# Side-chain replacements in a nanobody against a dinitrogenase iron-molybdenum cofactor biosynthesis domain

The target was the dinitrogenase iron-molybdenum cofactor biosynthesis domain-containing protein from a Deltaproteobacteria bacterium.

Target sequence: MSKIAVPLFEDRVSPHFGTSRTMLLATVDHGAIQNEAIWEVGGNGPMEMARHLVSLGIQFLICGGIHRPYKDWLTRNGITVIENQKGKAKEVIRKWLQDRPSVVDPGPRNGKGEESGKRRKSIDEGRQKEIIR

Starting nanobody, numbered sequentially along its chain: QVQLAETGGGLVQPGGARTLSCAASESILSLEFIGWYRQAPGKPRELVAEIYSDGRTFYGDSLKGRFTISRDNAANTVNLQMNNLAPEDTALYYCNAGLLRNNYFREYWGQGTQVTVSS

Here is the predicted structure of the unmutated complex.
Amino acid sequence: MSKIAVPLFEDRVSPHFGTSRTMLLATVDHGAIQNEAIWEVGGNGPMEMARHLVSLGIQFLICGGIHRPYKDWLTRNGITVIENQKGKAKEVIRKWLQDRPSVVDPGPRNGKGEESGKRRKSIDEGRQKEIIR
Amino acid sequence: QVQLAETGGGLVQPGGARTLSCAASESILSLEFIGWYRQAPGKPRELVAEIYSDGRTFYGDSLKGRFTISRDNAANTVNLQMNNLAPEDTALYYCNAGLLRNNYFREYWGQGTQVTVSS
Repeated sequence: MSKIAVPLFEDRVSPHFGTSRTMLLATVDHGAIQNEAIWEVGGNGPMEMARHLVSLGIQFLICGGIHRPYKDWLTRNGITVIENQKGKAKEVIRKWLQDRPSVVDPGPRNGKGEESGKRRKSIDEGRQKEIIR
Repeated sequence: QVQLAETGGGLVQPGGARTLSCAASESILSLEFIGWYRQAPGKPRELVAEIYSDGRTFYGDSLKGRFTISRDNAANTVNLQMNNLAPEDTALYYCNAGLLRNNYFREYWGQGTQVTVSS
């Protein structure tokens, strides 16, 4: 079961990560969306959004444009960023699920350095949590 | 609807210490996060500290390790210990929290408590 976030503009992937007012939070399993929730973003900027994504246990961010420092920060904190996506958010999710080799992801450690995957232990000690219950 | 109430503000001498407390109308264990922002006059609101349900914490860049956030589960409060206070720490301090309920993740704010560090 994987946890996904998609910045929204109405029912579509937002063109820009940092300007979204809402975020789709979804869990996926067996190639399908199992649960979903809407996050009403608090408006304190893109770093607040990024911190919350990490702390909610998001594994994949499917987004449109994203400024490089936020993408890098998210990646260092174990979130795989799937950028430059457009269209209806749930259709983009379904297409992404069909194109993956597996719907099971063993972990969110998709950073550039393989030997550095535990550098965030002091911050990321919690287990991933179901964001939709 | 989460209600947040800040206490512990007031006047403090430079170099002094102060503890802010935030009481929540929901169990703090049910919140996804709870923490503190501050806003000085004419400046944007900035992160001070927040603590997540799994115990992870984040601190604002400008605090230089002087502030510590902690949960008191028995009192159902989140506390901000502030040490070595300086005039630039003068601000309105807001409690802030997030709750995931009924397929919505929403954020809530308290009214704020003033901390004034005399020059």

All structures and effects on binding were computed, and none was tested by experiment.

## Step 1

Phe33→Leu + Arg56→Met + Glu107→Thr lowered the starting nanobody's predicted affinity. Leu33 still lay against target His52, but Met56 lost a hydrogen bond to the target Val54 backbone, and Thr107 lost those to target Trp39 and Gly42. The binder shifted, and these polar losses may have contributed to the decline.

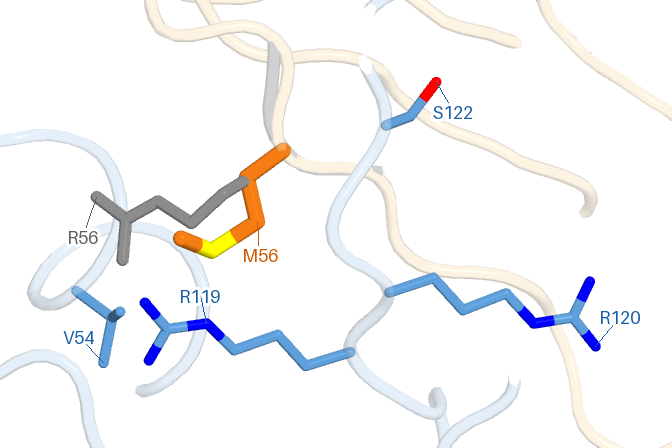
Arg56→Met near target Val54 and Arg119, with the old side chain gray, the new one orange and target residues blue. Here and below, any dashes link polar atoms that lie close in one sampled model; some don't hold up in repeat predictions, and the text doesn't count them.

## Step 2

Phe33→Ile was computed to be strongly unfavorable. The phenyl ring had rested on target His52, and without it the binder could not be placed reliably. Shorter, β-branched isoleucine was probably a poor match for the flat imidazole.

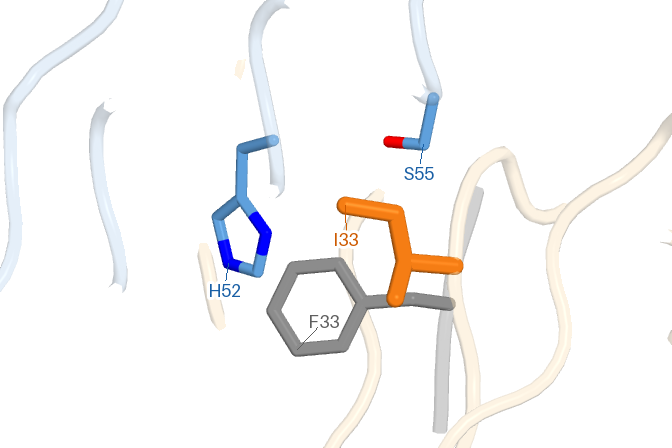
Phe33→Ile beside target His52 and Ser55.

## Step 3

With Glu32→Asp + Arg106→Tyr, predicted affinity was much lower. Glu32 had touched target Leu56, and Arg106 had formed a salt bridge with target Glu40, which neutral tyrosine cannot do. No dependable complex emerged to show which replacement mattered.

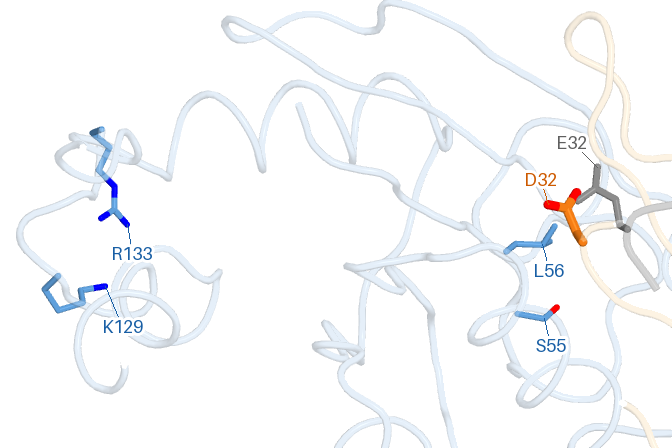
Glu32→Asp near target Ser55 and Leu56.

## Step 4

Phe33→Leu + Phe58→Ile underperformed the starting design in silico. The rings had pressed against target His52 and Arg51, whereas their replacements only grazed target His52 and Ser55. The binder moved and its Arg45 paired with target Glu48, apparently too little to offset the lost packing.

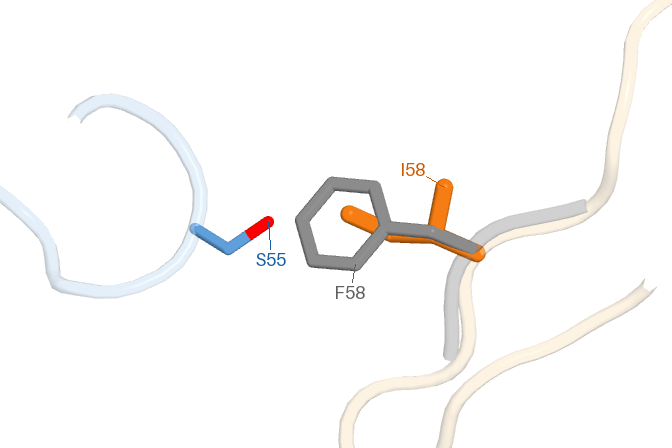
Phe58→Ile beside target Ser55.

## Step 5

Phe105→Lys was expected to hurt greatly, and left the binding mode uncertain. Phe105, in CDR3, had packed against target Trp39 and Leu56 while its backbone hydrogen-bonded to that of target Ile38 and Glu40. A charged amine probably suited this hydrophobic patch poorly.

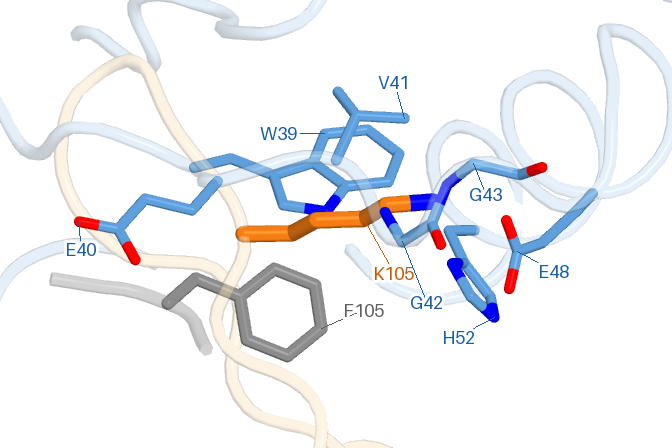
Phe105→Lys near target Trp39, Glu40 and His52.

## Step 6

Arg56→Lys was computed to be favorable and was carried forward. Arginine had hydrogen-bonded to the target Val54 backbone and touched target Ile123, while lysine merely brushed that valine. The contacts did not explain the gain.

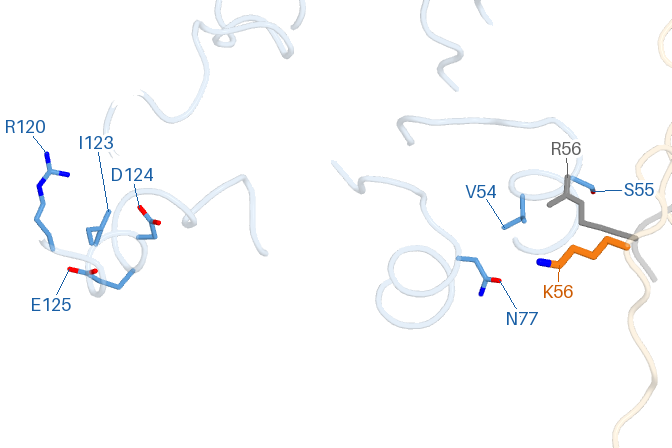
Arg56→Lys near target Val54 and Ile123.

## Step 7

Tyr52→Arg + Tyr104→Asp + Phe105→Arg greatly underperformed the best design so far in silico. Tyr52 had contacted target His52 and Ser55, Tyr104 target Ile38, and Phe105 the hydrophobic patch. Exchanging these rings for charges probably removed too much packing, and no trustworthy arrangement was found.

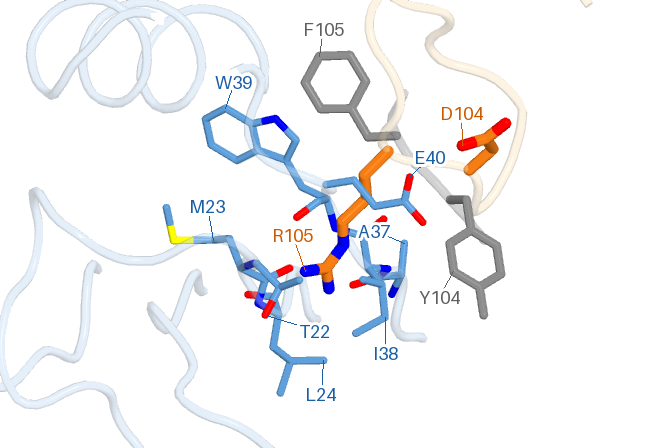
Tyr104→Asp + Phe105→Arg along target Ala37 to Glu40.

## Step 8

Predicted affinity was lower with Asn103→Gly + Tyr104→Arg. Gly103 kept the backbone hydrogen bond to target Ile38 but no longer packed against target Ala37. In the shifted complex, Arg104 traded contact with target Ile38 for a salt bridge to target Glu40. Glycine may have loosened the loop, although its effect was not isolated.

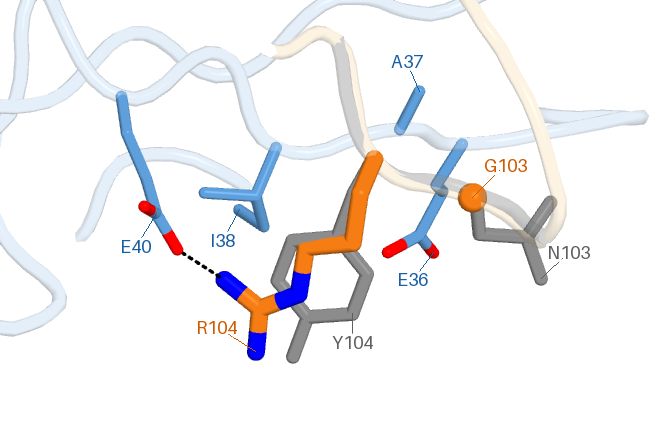
Asn103→Gly + Tyr104→Arg beside target Ala37, Ile38 and Glu40.

## Step 9

Arg106→Asn was expected to hurt. Arginine had lain along target Glu40 and paired with its carboxylate, whereas short, neutral asparagine scarcely reached it. Length and positive charge both seemed useful here.

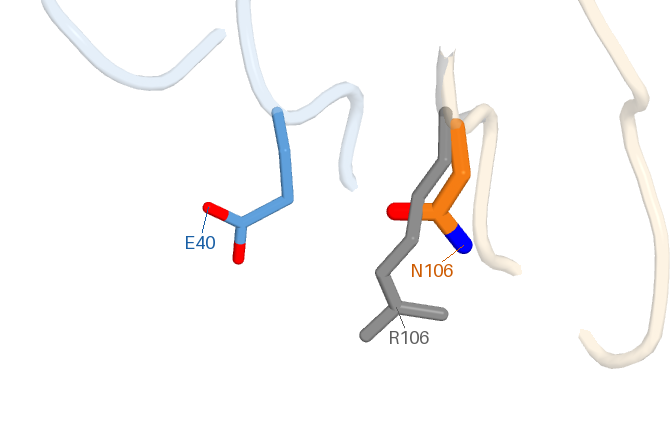
Arg106→Asn beside target Glu40.

## Step 10

Phe58→Leu + Phe105→Trp was computed to be highly unfavorable, with no well-defined complex. Phe58 had rested against target Arg51 and Trp73, which leucine may have covered less well. Tryptophan may also have been too bulky for the site beside target Trp39 and Leu56.

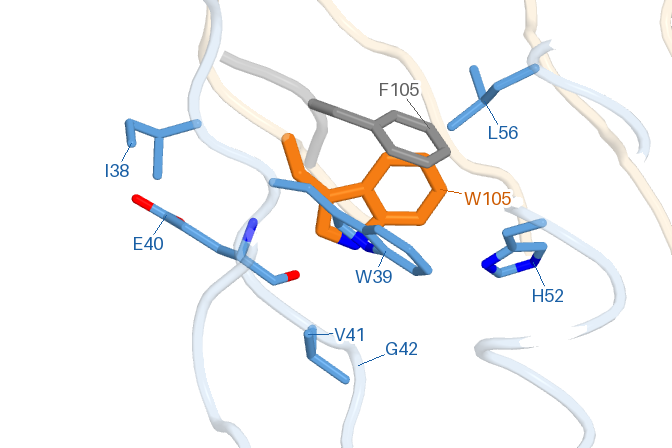
Phe105→Trp near target Trp39, His52 and Leu56.

## Step 11

Glu32→Asp alone gave much lower predicted affinity and an unreliable placement. The charge was unchanged, so the missing methylene may have been needed to reach target Leu56. This replacement could also have accounted for the outcome of step 3.

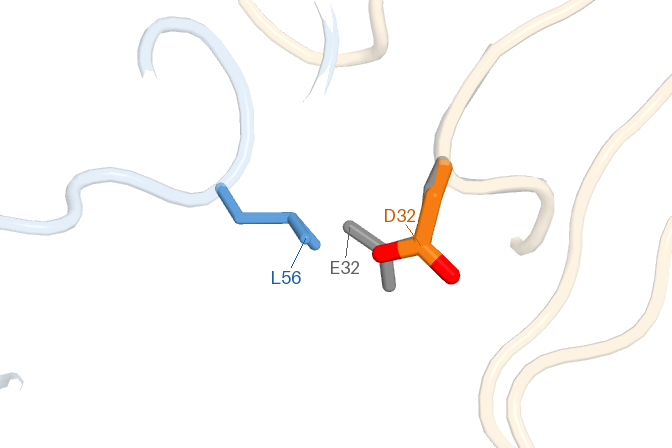
Glu32→Asp beside target Leu56.

## Step 12

Tyr52→Arg + Phe105→Arg underperformed severely in silico. Tyr52 had hydrogen-bonded to target His52, and Phe105 had covered target Trp39 and Leu56. The binder again found no convincing position, so the decline seen in step 7 did not require Asp104.

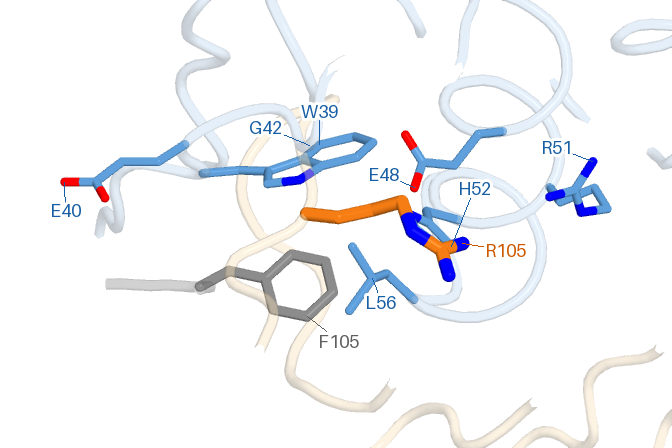
Phe105→Arg near target Trp39, Glu48 and Leu56.

## Step 13

Glu32→Asn + Tyr52→Ile gave much higher predicted affinity, and both replacements were kept. Residue 32 moved from target Leu56 to Ser55, while residue 52 left target His52 to lie against target Val54 and Ser55.

As the binder shifted, its Phe33, Phe58 and Leu100 gained contact with target Ser55, Val54 and Leu56, respectively. Broader packing on this helix plausibly outweighed losses such as the backbone hydrogen bond between binder Phe105 and target Glu40. Neither replacement could be credited alone.

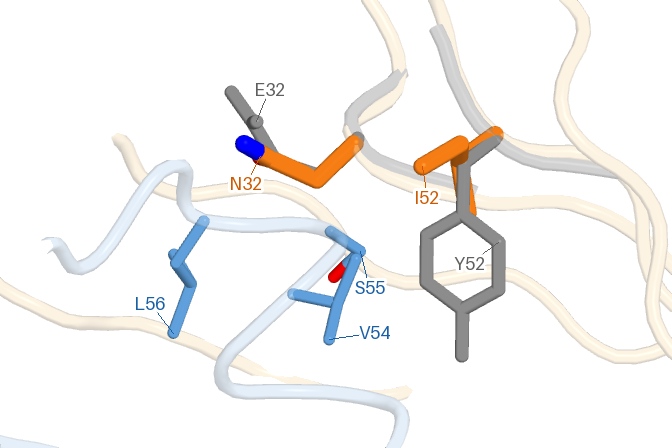
Glu32→Asn + Tyr52→Ile beside target Val54, Ser55 and Leu56.

## Step 14

Thr57→Val + Phe58→Gln + Phe105→Trp was expected to hurt severely, and the modeled complex was doubtful. Thr57 had made no lasting contact, but Phe58 had covered target Arg51, Val54 and Trp73, and Phe105 target Trp39, His52 and Leu56. As in step 10, removing one ring could not be separated from enlarging the other.

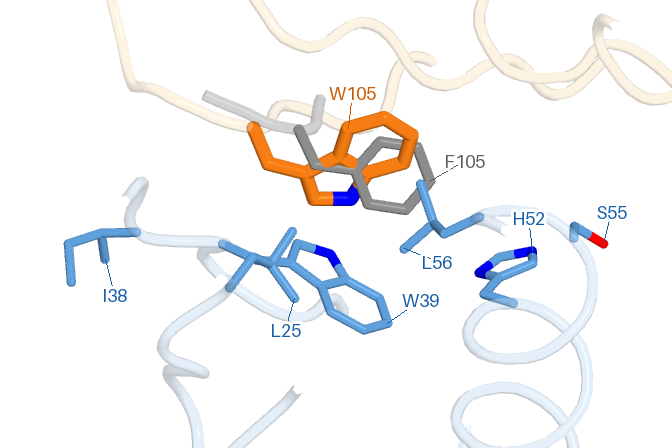
Phe105→Trp among target Leu25, Trp39, His52 and Leu56.

## Step 15

Ile52→His + Asp54→Ser + Tyr104→Arg outperformed the best design so far in silico and took its place. Binder His52 preserved the packing against target Val54 and Ser55, and binder residue 54 had no stable contact before or after. Arg104 exchanged target Ile38 for a salt bridge to target Glu40.

Binder Asn32 also gained a hydrogen bond to the target Ser55 backbone, as did binder Asn103 to target Asn35. These polar additions may have helped together, since the same salt bridge had accompanied a decline in step 8.

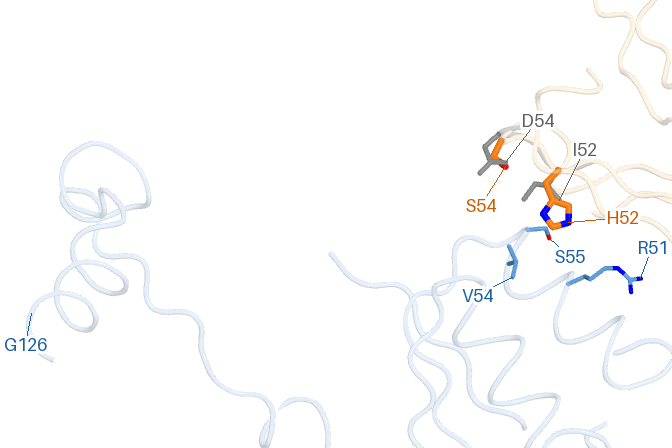
Ile52→His + Asp54→Ser near target Arg51, Val54 and Ser55.

## Step 16

Phe33→Leu + Glu50→Ser + His52→Gln in the binder was computed to be very unfavorable. Leu33 slid from target His52 toward Leu56, and Gln52 traded packing for a hydrogen bond to the target Ser55 backbone. In the displaced complex, target Arg51 lost both its salt bridge to binder Glu50 and its hydrogen bond to binder Tyr37, a likely part of the cost.

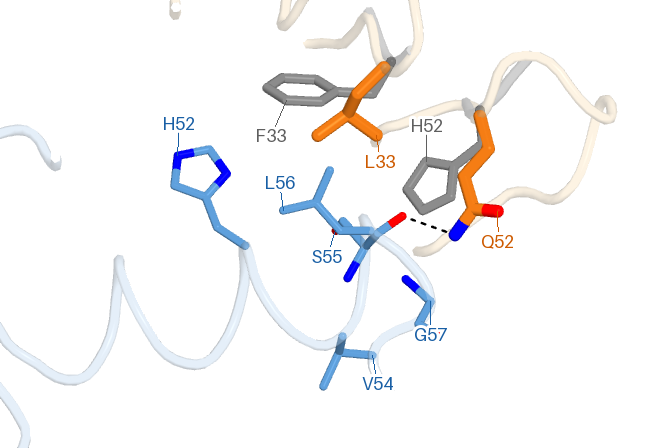
Binder Phe33→Leu + His52→Gln near target His52, Ser55 and Leu56.

## Step 17

Predicted affinity was far lower with Leu100→Ser + Phe105→Ile. Residue 100 left target Leu56 for Trp39, while Ile105 lost target Trp39 and switched its backbone hydrogen bond from target Ile38 to Glu40. The smaller side chains may have let the binder slip, for its Leu47 and Phe58 also came away from target Arg51.

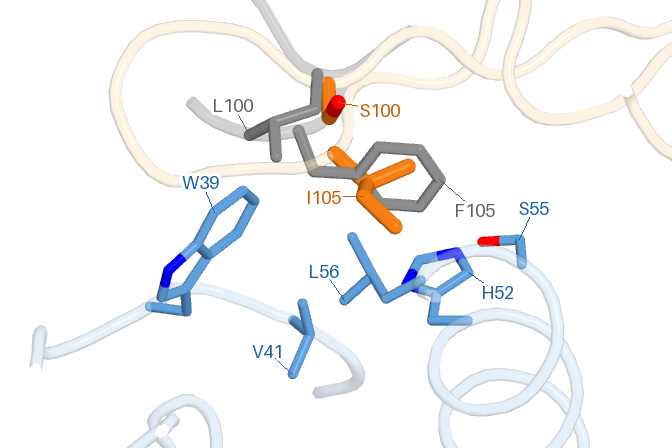
Leu100→Ser + Phe105→Ile near target Trp39, Val41 and Leu56.

## Step 18

Leu100→Phe + Phe105→Tyr underperformed by a wide margin in silico. Phe100 reached target Leu25 and Ala37 as well as Leu56, but Tyr105 lost target His52. Binder residues 103 and 105 lost their backbone hydrogen bonds to target Ile38, and Arg104 its salt bridge. The added bulk probably pried CDR3 from the target strand.

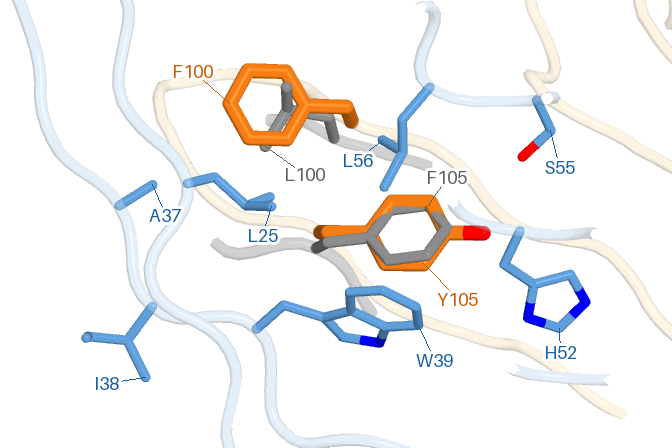
Leu100→Phe + Phe105→Tyr among target Leu25, Ile38, Trp39 and Leu56.

## The final design and what the target favors

The best design came from step 15 and far outperformed the start in silico. It carried Glu32→Asn + Tyr52→His + Asp54→Ser + Arg56→Lys + Tyr104→Arg.

Final sequence: QVQLAETGGGLVQPGGARTLSCAASESILSLNFIGWYRQAPGKPRELVAEIHSSGKTFYGDSLKGRFTISRDNAANTVNLQMNNLAPEDTALYYCNAGLLRNNRFREYWGQGTQVTVSS

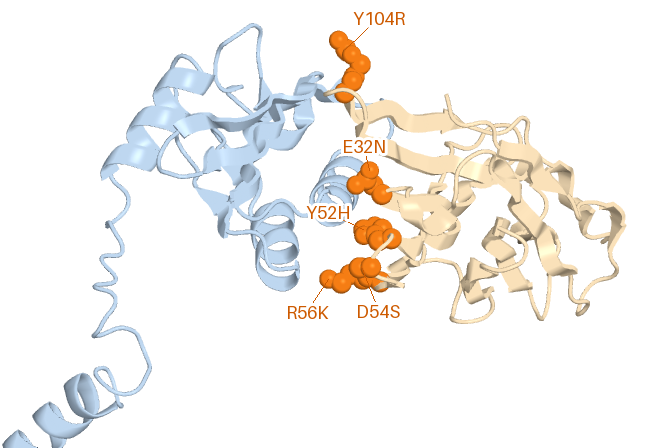
The final complex, with the target pale blue, the binder pale orange and side chains that differ from the start as orange spheres.

The predictions favored a binder that held both a helix and a strand of the target. Along the helix, that meant binder Phe33 and Phe58 for aromatic packing, with Glu50 and Tyr37 as polar partners for target Arg51. Asparagine at binder position 32, combined with isoleucine or histidine at 52, suited target Val54 and Ser55, and lysine was preferred to arginine at binder position 56.

Along the strand, the models favored backbone pairing of binder Asn103 and Phe105 with target Ile38, and arginine within reach of target Glu40. Binder Leu100 and Phe105 supplied hydrophobic side chains of apparently suitable size for the patch around target Trp39 and Leu56.

The clearest binder replacements to avoid, each tested alone, were aspartate at 32, isoleucine at 33, lysine at 105 and, less severely, asparagine at 106. Every variant that replaced Phe33, Phe58 or Phe105 had lower predicted affinity, although most also carried other changes.